# Reading a nanobody's interface with a thioesterase

The surface this nanobody covers on its target, a thioesterase from Alphaproteobacteria, is made of several strands, including one near the N-terminus, along with neighbouring loops and one side of a helix. It mixes nonpolar side chains with acidic ones.

Target sequence: MTTTIMESGEFAGWTTWADEPFEHQTAGPFYFRVDEKGPVAAFRVARKHMNAGGVAHGGCLMTFADFSLFALGHEAMEGSYGVTVAFTAEFISGALEGERLEARGDVLRKGGSLSFVRGLVTAEDGRIVMNFSGTIKKKRNQT

Starting nanobody: QVQLQESGGGLVQPGGSLRLSCAASGTVSFKKYVGWYRQAPGKERELVASIIFSTLKSYAESVEGRFTISRDNVKNTLYLQMNSLKPEDTAMYYCRDESTDSWGQGTQVTVSS

A model of the two together, with the target as the first chain:
């Protein structure tokens, strides 16, 4: 799976896994970059991300958070490919169409085969939209 | 204080190759967040290649397959190998450590017959 630098639009200069069929081409796209504070993931909520009640769909947020586990935990993976084997989230507040959401977090433990990552999804005004954590299992011989 | 100096640009014919170098001085090690940007006349500066955490190399679609970013930690130098150059690659090229607020002078690449 390869990464692409966006050349235009709001997320120009951000990176994405453009070949991901569900995450990028259906649910997303989602983006990440590294700045002076470390890795950050983001996207802008569009109409396709919404539920019938007028906020971003929880499934969309969970997909973004799963993307974020890999973006935020990339250093701990050391180039390895991995799969999510555990995921937990709390939906704290709604996100509205047109809002930009960001995820930041920490690698809690870097093990030989497992990485433990947590994060918060926040809106531009500082609201905490979602708390999440997950465990990534590294794939063997995937250097 | 990060000090970056780009070199290796020049005039080259379409289809040619150039290798850009970016020497870092001071305490910079190019360990985590480095990239190459370019700015063509009349256009915005754009990121074309990056290395994140020494392992994740990413490229803009317009240069993928033709450009290769790399680094030499012993020489503290970042490289951009540019092959199959096109007139559209004509630009001033800059290296950047993402933690830095400033830009260097850059190195000019001109692709013209």
């Amino acid at each position: 799976m390869t990464t692409t630098i966006m050349e235009s639009g709001e997320f120009a200069g951000w990176t994405t896994w453009a070949d991901e069929p569900f995450e990028h081409q259906t649910a997303g796209p989602f983006y990440f970059r590294v700045d002076e504070k470390g890795p950050v993931a983001a996207f802008r909520v569009a109409r396709k991300h919404m539920n019938a009640g007028g906020v971003a769909h929880g499934g969309c947020l969970m997909t973004f958070a799963d993307f974020s586990l890999f973006a935020l935990g990339h250093e701990a993976m050391e180039g390895s490919y991995g799969v999510t084997v555990a995921f937990t989230a709390e939906f704290i507040s709604g996100a509205l169409e047109g809002e930009r959401l960001e995820a930041r977090g920490d690698v809690l433990r870097k093990g030989g085969s497992l990485s433990f990552v947590r994060g918060l999804v926040t809106a531009e005004d500082g609201r905490i939209v979602m708390n999440f954590s997950g465990t990534i299992k590294k794939k063997r011989n995937q250097t | 204080q990060v000090q970056l100096q780009e070199s290796g640009g020049g005039l080259v014919q379409p289809g040619g190759s150039l290798r850009l170098s970016c020497a870092a001085s001071g305490t910079v090690s190019f360990k985590k967040y480095v990239g190459w940007y370019r700015q063509a006349p009349g256009k915005e500066r754009e990121l074309v290649a990056s290395i994140i955490f020494s392992t994740l190399k990413s490229y803009a679609e317009s240069v993928e397959g033709r450009f290769t970013i790399s680094r030499d930690n012993v020489k503290n130098t970042l490289y951009l190998q540019m092959n199959s150059l096109k007139p559209e690659d004509t630009a001033m090229y800059y290296c950047r450590d993402e933690s830095t607020d400033s830009w260097g002078q850059g190195t000019q690449v001109t692709v013209s017959s």

All structures and outcomes here are computed, with binding judged from predicted complexes rather than measured. Residues are numbered sequentially along each chain, not by an antibody scheme. Each round makes one swap in the binder and compares it with the running best, initially the starting nanobody.

## Round 1: Y33Q

Problem: What happens when the binder's Y33, in CDR1, becomes glutamine?

Solution: Y33Q is predicted to bind more weakly. Tyrosine packs against the target's V34, whereas the glutamine variant cannot be placed reliably on the target. A flexible polar amide is probably a poor substitute for a ring beside valine. Y33 stays.

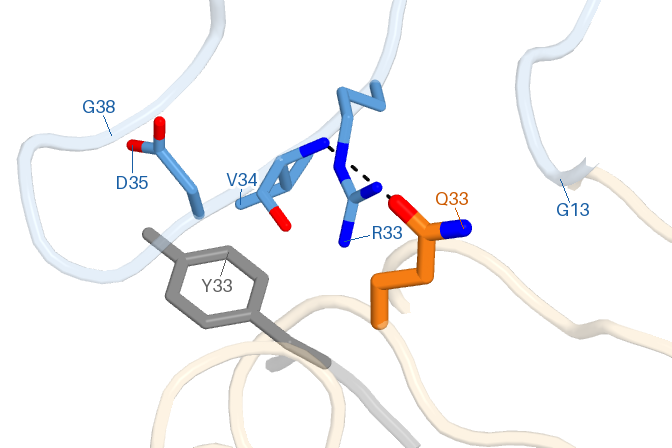
Y33Q near target V34, D35 and G38, with the old side chain in gray, the new one in orange and target residues in blue. Throughout, dashed lines are the polar contacts of just the one model drawn; the description keeps to bonds found in a majority of the models.

## Round 2: K32Y

Problem: Next door in CDR1, how does tyrosine fare in place of K32?

Solution: The swap is expected to hurt. Lysine lies against the target's E75 and forms a salt bridge with it. Tyrosine has no positive charge to offer that glutamate, which may be why the modelled binding arrangement becomes uncertain. K32 is kept.

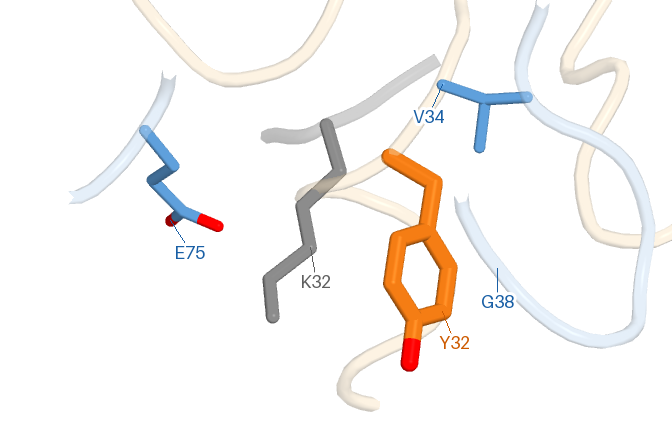
K32Y with target V34, G38 and E75.

## Round 3: S50K

Problem: What does a lysine do at the binder's S50, in CDR2?

Solution: S50K is predicted to destabilize the complex. Serine only grazes the target's I5, and with lysine no dependable pose emerges. A long, charged chain plausibly fits badly beside that nonpolar residue, so the running best is unchanged.

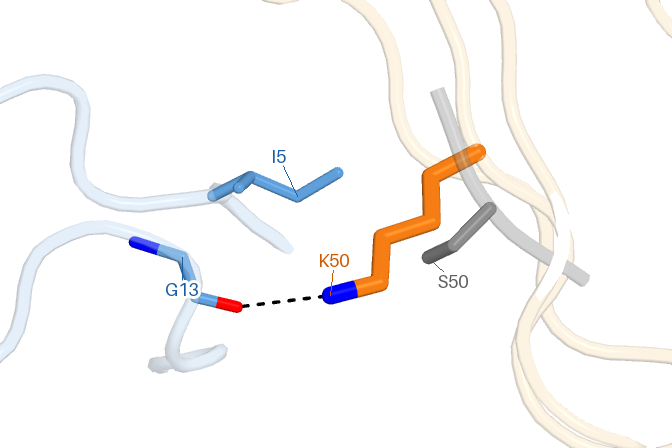
S50K with target I5 and G13.

## Round 4: F53K

Problem: How does the complex respond when F53, in CDR2, becomes lysine?

Solution: Weaker binding is predicted. The phenylalanine rests on the target's P39 and on H74 and E75 of its helix. Lysine could in principle pair with E75, yet the variant has no well-defined placement, suggesting that the ring's broad face is worth more here than a charge. F53 stays.

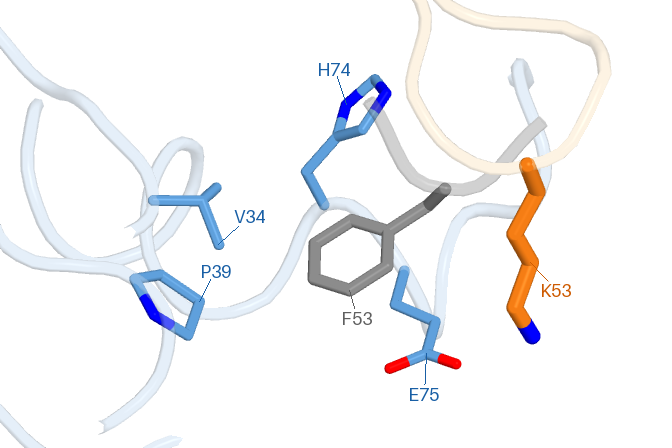
F53K, laid onto the earlier design's pose, with target V34, P39, H74 and E75.

## Round 5: Y33F

Problem: What follows from removing the hydroxyl of the binder's Y33 with the swap Y33F?

Solution: This variant is predicted to bind much more tightly. Both rings pack on the target's V34, but now the binder's F53 reaches V34 too, while its K32 loses the salt bridge to target E75. Together with Y33Q, this suggests that the position prefers a wholly nonpolar ring, perhaps because a polar group is costly to bury there. Y33F becomes the running best.

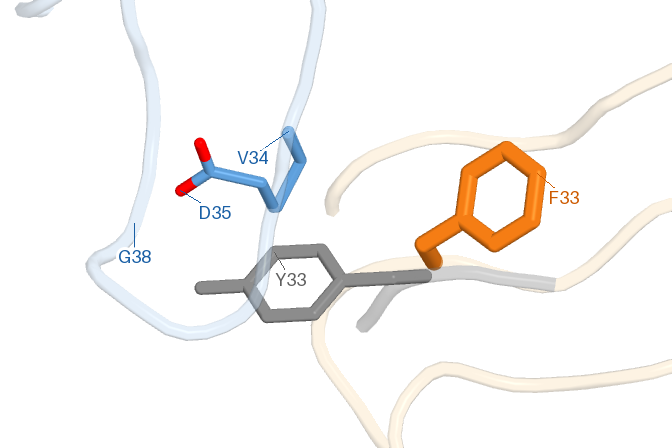
Y33F with target V34, D35 and G38.

## Round 6: T55S

Problem: What is the effect of shortening T55, in CDR2, to serine?

Solution: T55S is predicted to be tolerated, with essentially no change. Either side chain just brushes the target's H74, E78 and G79, so threonine's methyl group seems to add little. The running best keeps T55.

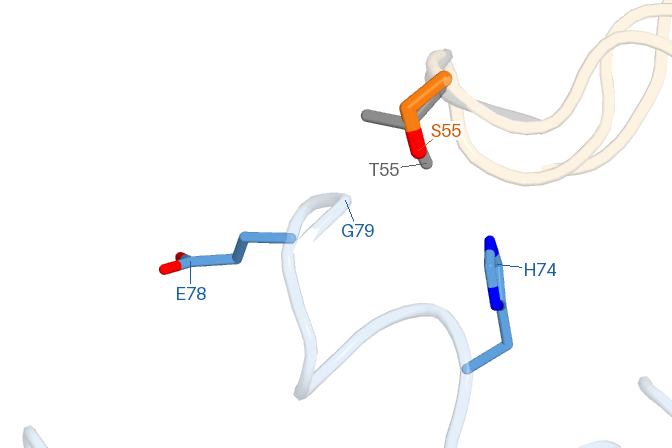
T55S with target H74, E78 and G79.

## Round 7: T55Q

Problem: And if the binder's T55 becomes glutamine?

Solution: The swap is predicted to be very damaging. Threonine's light contact with target H74, E78 and G79 gives way to a complex that cannot be modelled with confidence. Glutamine is also polar, so its extra length is the likelier problem. It is not carried forward.

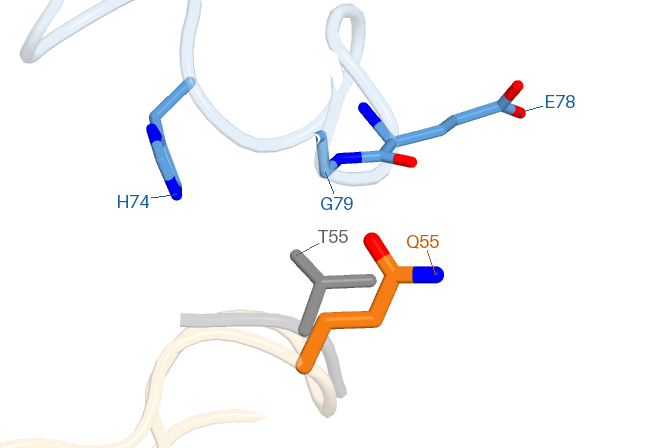
T55Q with target H74, E78 and G79.

## Round 8: K57R

Problem: In CDR2, how does arginine compare with K57?

Solution: Predicted binding stays about the same. This residue hydrogen-bonds to the target's T3 through its backbone, which arginine does equally well, and the positive charge is conserved. K57 remains.

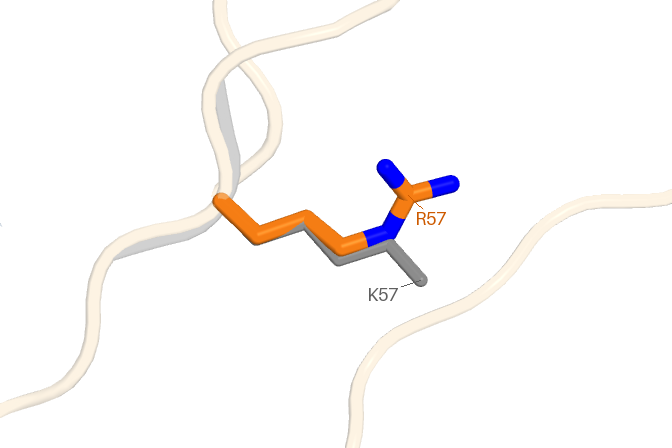
K57R, with no target residue close enough to be drawn.

## Round 9: Y59M

Problem: What happens when methionine replaces Y59, in CDR2?

Solution: Y59M is predicted to bind far more weakly. The backbone-to-backbone hydrogen bond with the target's I5 is present before and after, so the contacts do not explain the loss. The ring might support the binder's own structure, but that is conjecture. Y59 stays.

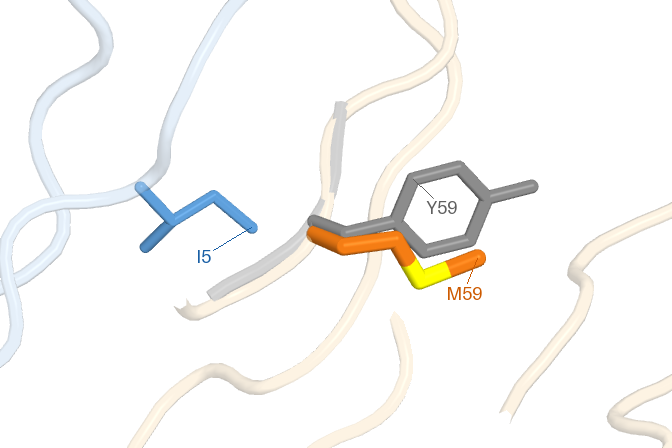
Y59M with target I5.

## Round 10: F53A

Problem: What comes of trimming the binder's F53 to alanine?

Solution: This is expected to hurt severely. In the running best, the ring spans target V34, P39 and E75; with alanine, the binder's position is unresolved. A methyl group is nonpolar but presumably too small to bridge strand and helix. The swap is dropped.

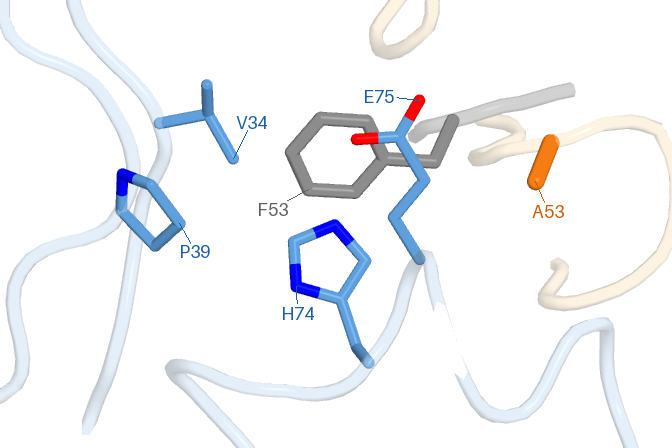
F53A with target V34, P39, H74 and E75.

## Round 11: T55Y

Problem: How does tyrosine fare at the binder's T55?

Solution: T55Y is predicted to destabilize the complex greatly. Threonine sits lightly by target H74, E78 and G79, while the tyrosine variant yields no trustworthy arrangement. As with glutamine, the likely cause is too little room for a long side chain. T55 is retained.

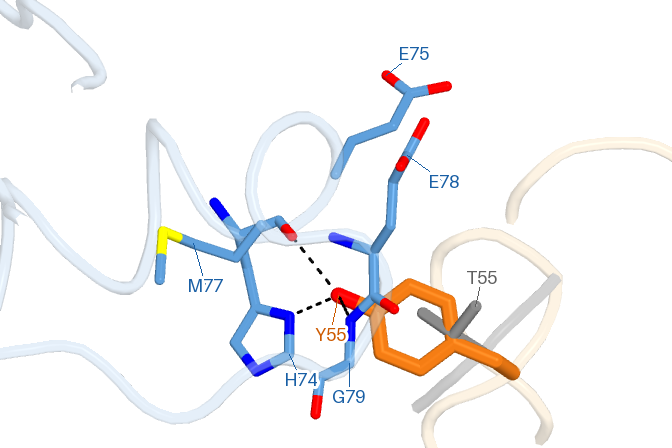
T55Y with target H74, E75, M77, E78 and G79.

## Round 12: F53N

Problem: What if the binder's F53 becomes asparagine?

Solution: Much weaker binding is predicted. The ring that covers target V34, P39 and E75 is gone, and the pose becomes doubtful. Charged, small and polar replacements have all lost ground, which points to a need for a large hydrophobic surface. F53 stays.

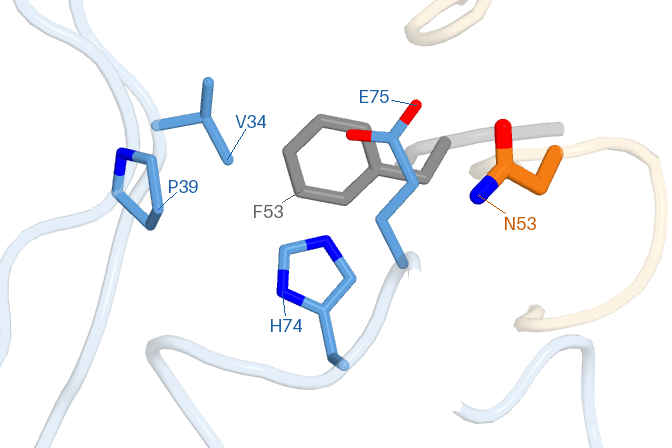
F53N with target V34, P39, H74 and E75.

## Round 13: S58A

Problem: What does changing S58, in CDR2, to alanine do?

Solution: S58A is predicted to be advantageous. Serine hydrogen-bonds to the target's T3 and packs on T3 and I5; alanine gives up the bond but keeps the packing. Meanwhile the binder's Y59 gains a backbone-to-backbone hydrogen bond with target T3, and its I52 now packs on target T15. Losing the hydroxyl may let the two backbones pair more closely. The running best now carries Y33F and S58A.

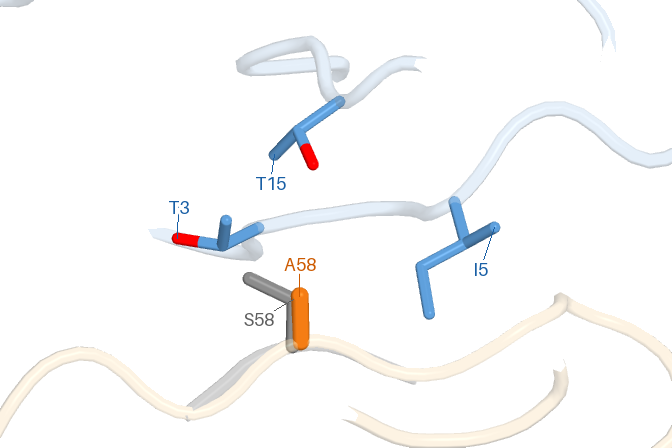
S58A with target T3, I5 and T15.

## Round 14: A58Y

Problem: What happens when the binder's new A58 becomes tyrosine?

Solution: The swap is predicted to be highly damaging. Alanine nestles against target T3 and I5, but with tyrosine no convincing complex forms in the model. A bulky ring would probably push the paired backbones apart. A58 is kept.

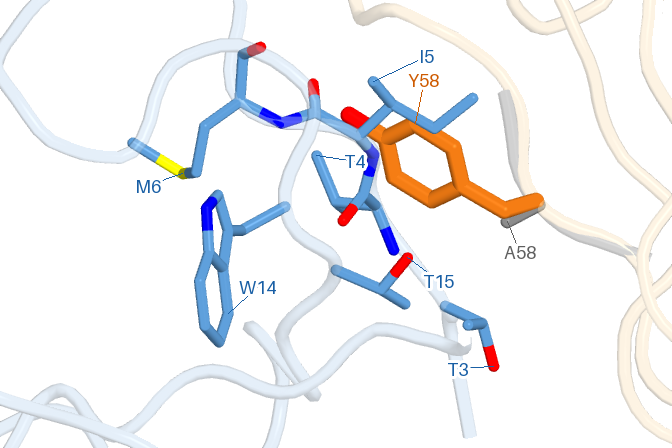
A58Y, laid onto the earlier design's pose, with target T3, T4, I5, M6, W14 and T15.

## Round 15: T55V

Problem: How does valine, similar in shape to threonine, do at the binder's T55?

Solution: T55V is predicted to bind more weakly. Threonine has only glancing contact with target H74 and G79, whereas valine packs on target E78. Setting a nonpolar group against an acidic residue, in place of a hydroxyl, may cost more than the contact returns. T55 stays.

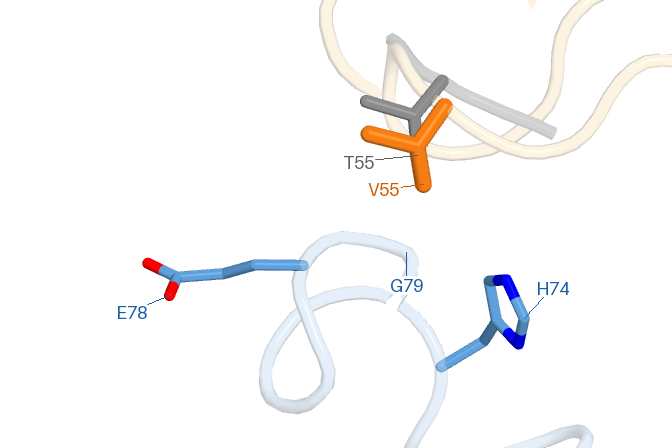
T55V with target H74, E78 and G79.

## Round 16: T55N

Problem: What about asparagine at the binder's T55?

Solution: The swap is expected neither to help nor to hurt appreciably. Like threonine, asparagine skims target H74 and G79, and it also brushes E78. The variants at this position together suggest that it accepts short polar side chains. The running best is unchanged.

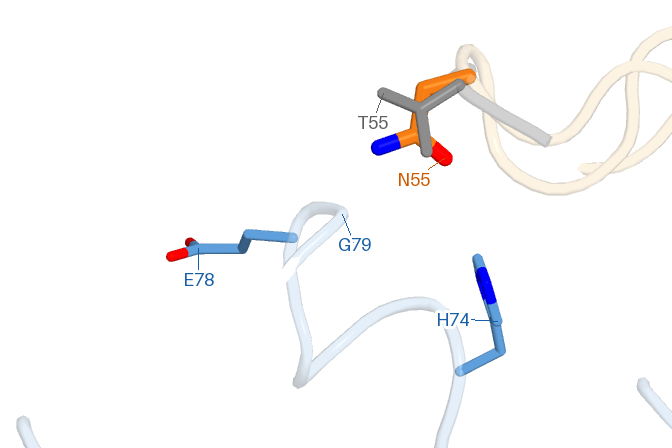
T55N with target H74, E78 and G79.

## Round 17: S50A

Problem: What results from replacing the binder's S50 with alanine?

Solution: S50A is predicted to be tolerated, leaving binding much as it was. Both residues lie at the edge of contact with target I5. The binder's E61 gains a backbone hydrogen bond to target E7, while its L47 and I52 lose packing on target G13 and T15, respectively. These shifts may offset each other. S50 is retained.

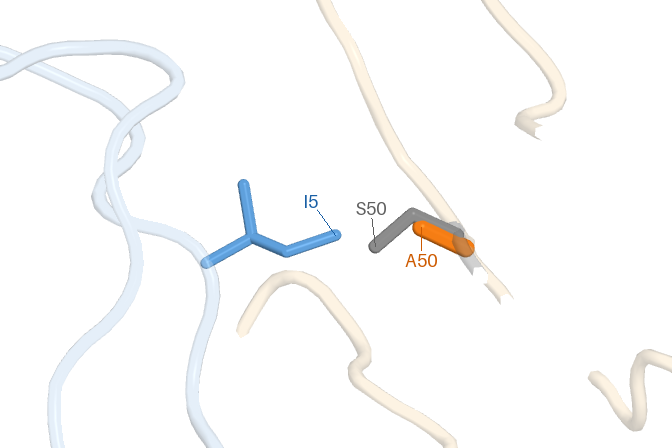
S50A with target I5.

## What this target wants from a binder

The best design overall carries Y33F and S58A and is predicted to bind much more tightly than the starting nanobody. Its modelled interface is confident, and the salt bridge from binder K32 to target E75 is present again.

Final nanobody: QVQLQESGGGLVQPGGSLRLSCAASGTVSFKKFVGWYRQAPGKERELVASIIFSTLKAYAESVEGRFTISRDNVKNTLYLQMNSLKPEDTAMYYCRDESTDSWGQGTQVTVSS

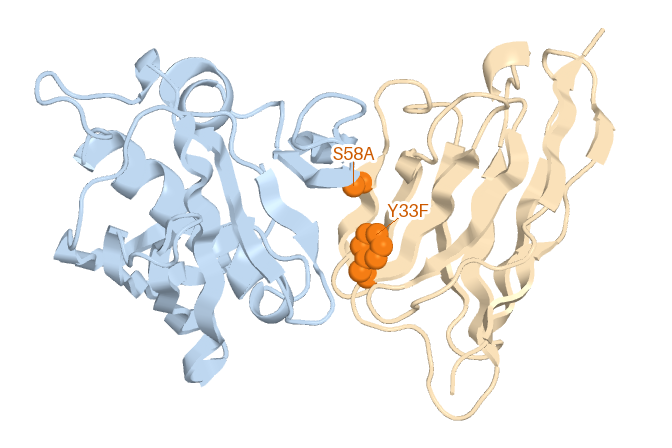
The whole final complex, with the target in pale blue, the binder in pale orange and the side chains that differ from the start as orange spheres.

The predictions favor nonpolar rings around the target's V34: phenylalanine at binder position 33, and another at 53 that extends across target P39, H74 and E75. Beside them, lysine at binder position 32 is preferred to tyrosine, plausibly for its charge.

Along the target's N-terminal strand, they favor alanine at binder position 58, against target T3 and I5, and tyrosine at 59, whose backbone pairs with the same residues. The binder's L47, I52 and L56 add hydrophobic packing, though no round tests them.

Binder position 50 accepts serine or alanine, 55 accepts threonine, serine or asparagine, and 57 accepts lysine or arginine. The predictions argue against long or bulky side chains at 50, 55 and 58, valine at 55, and giving up the rings at 33, 53 or 59.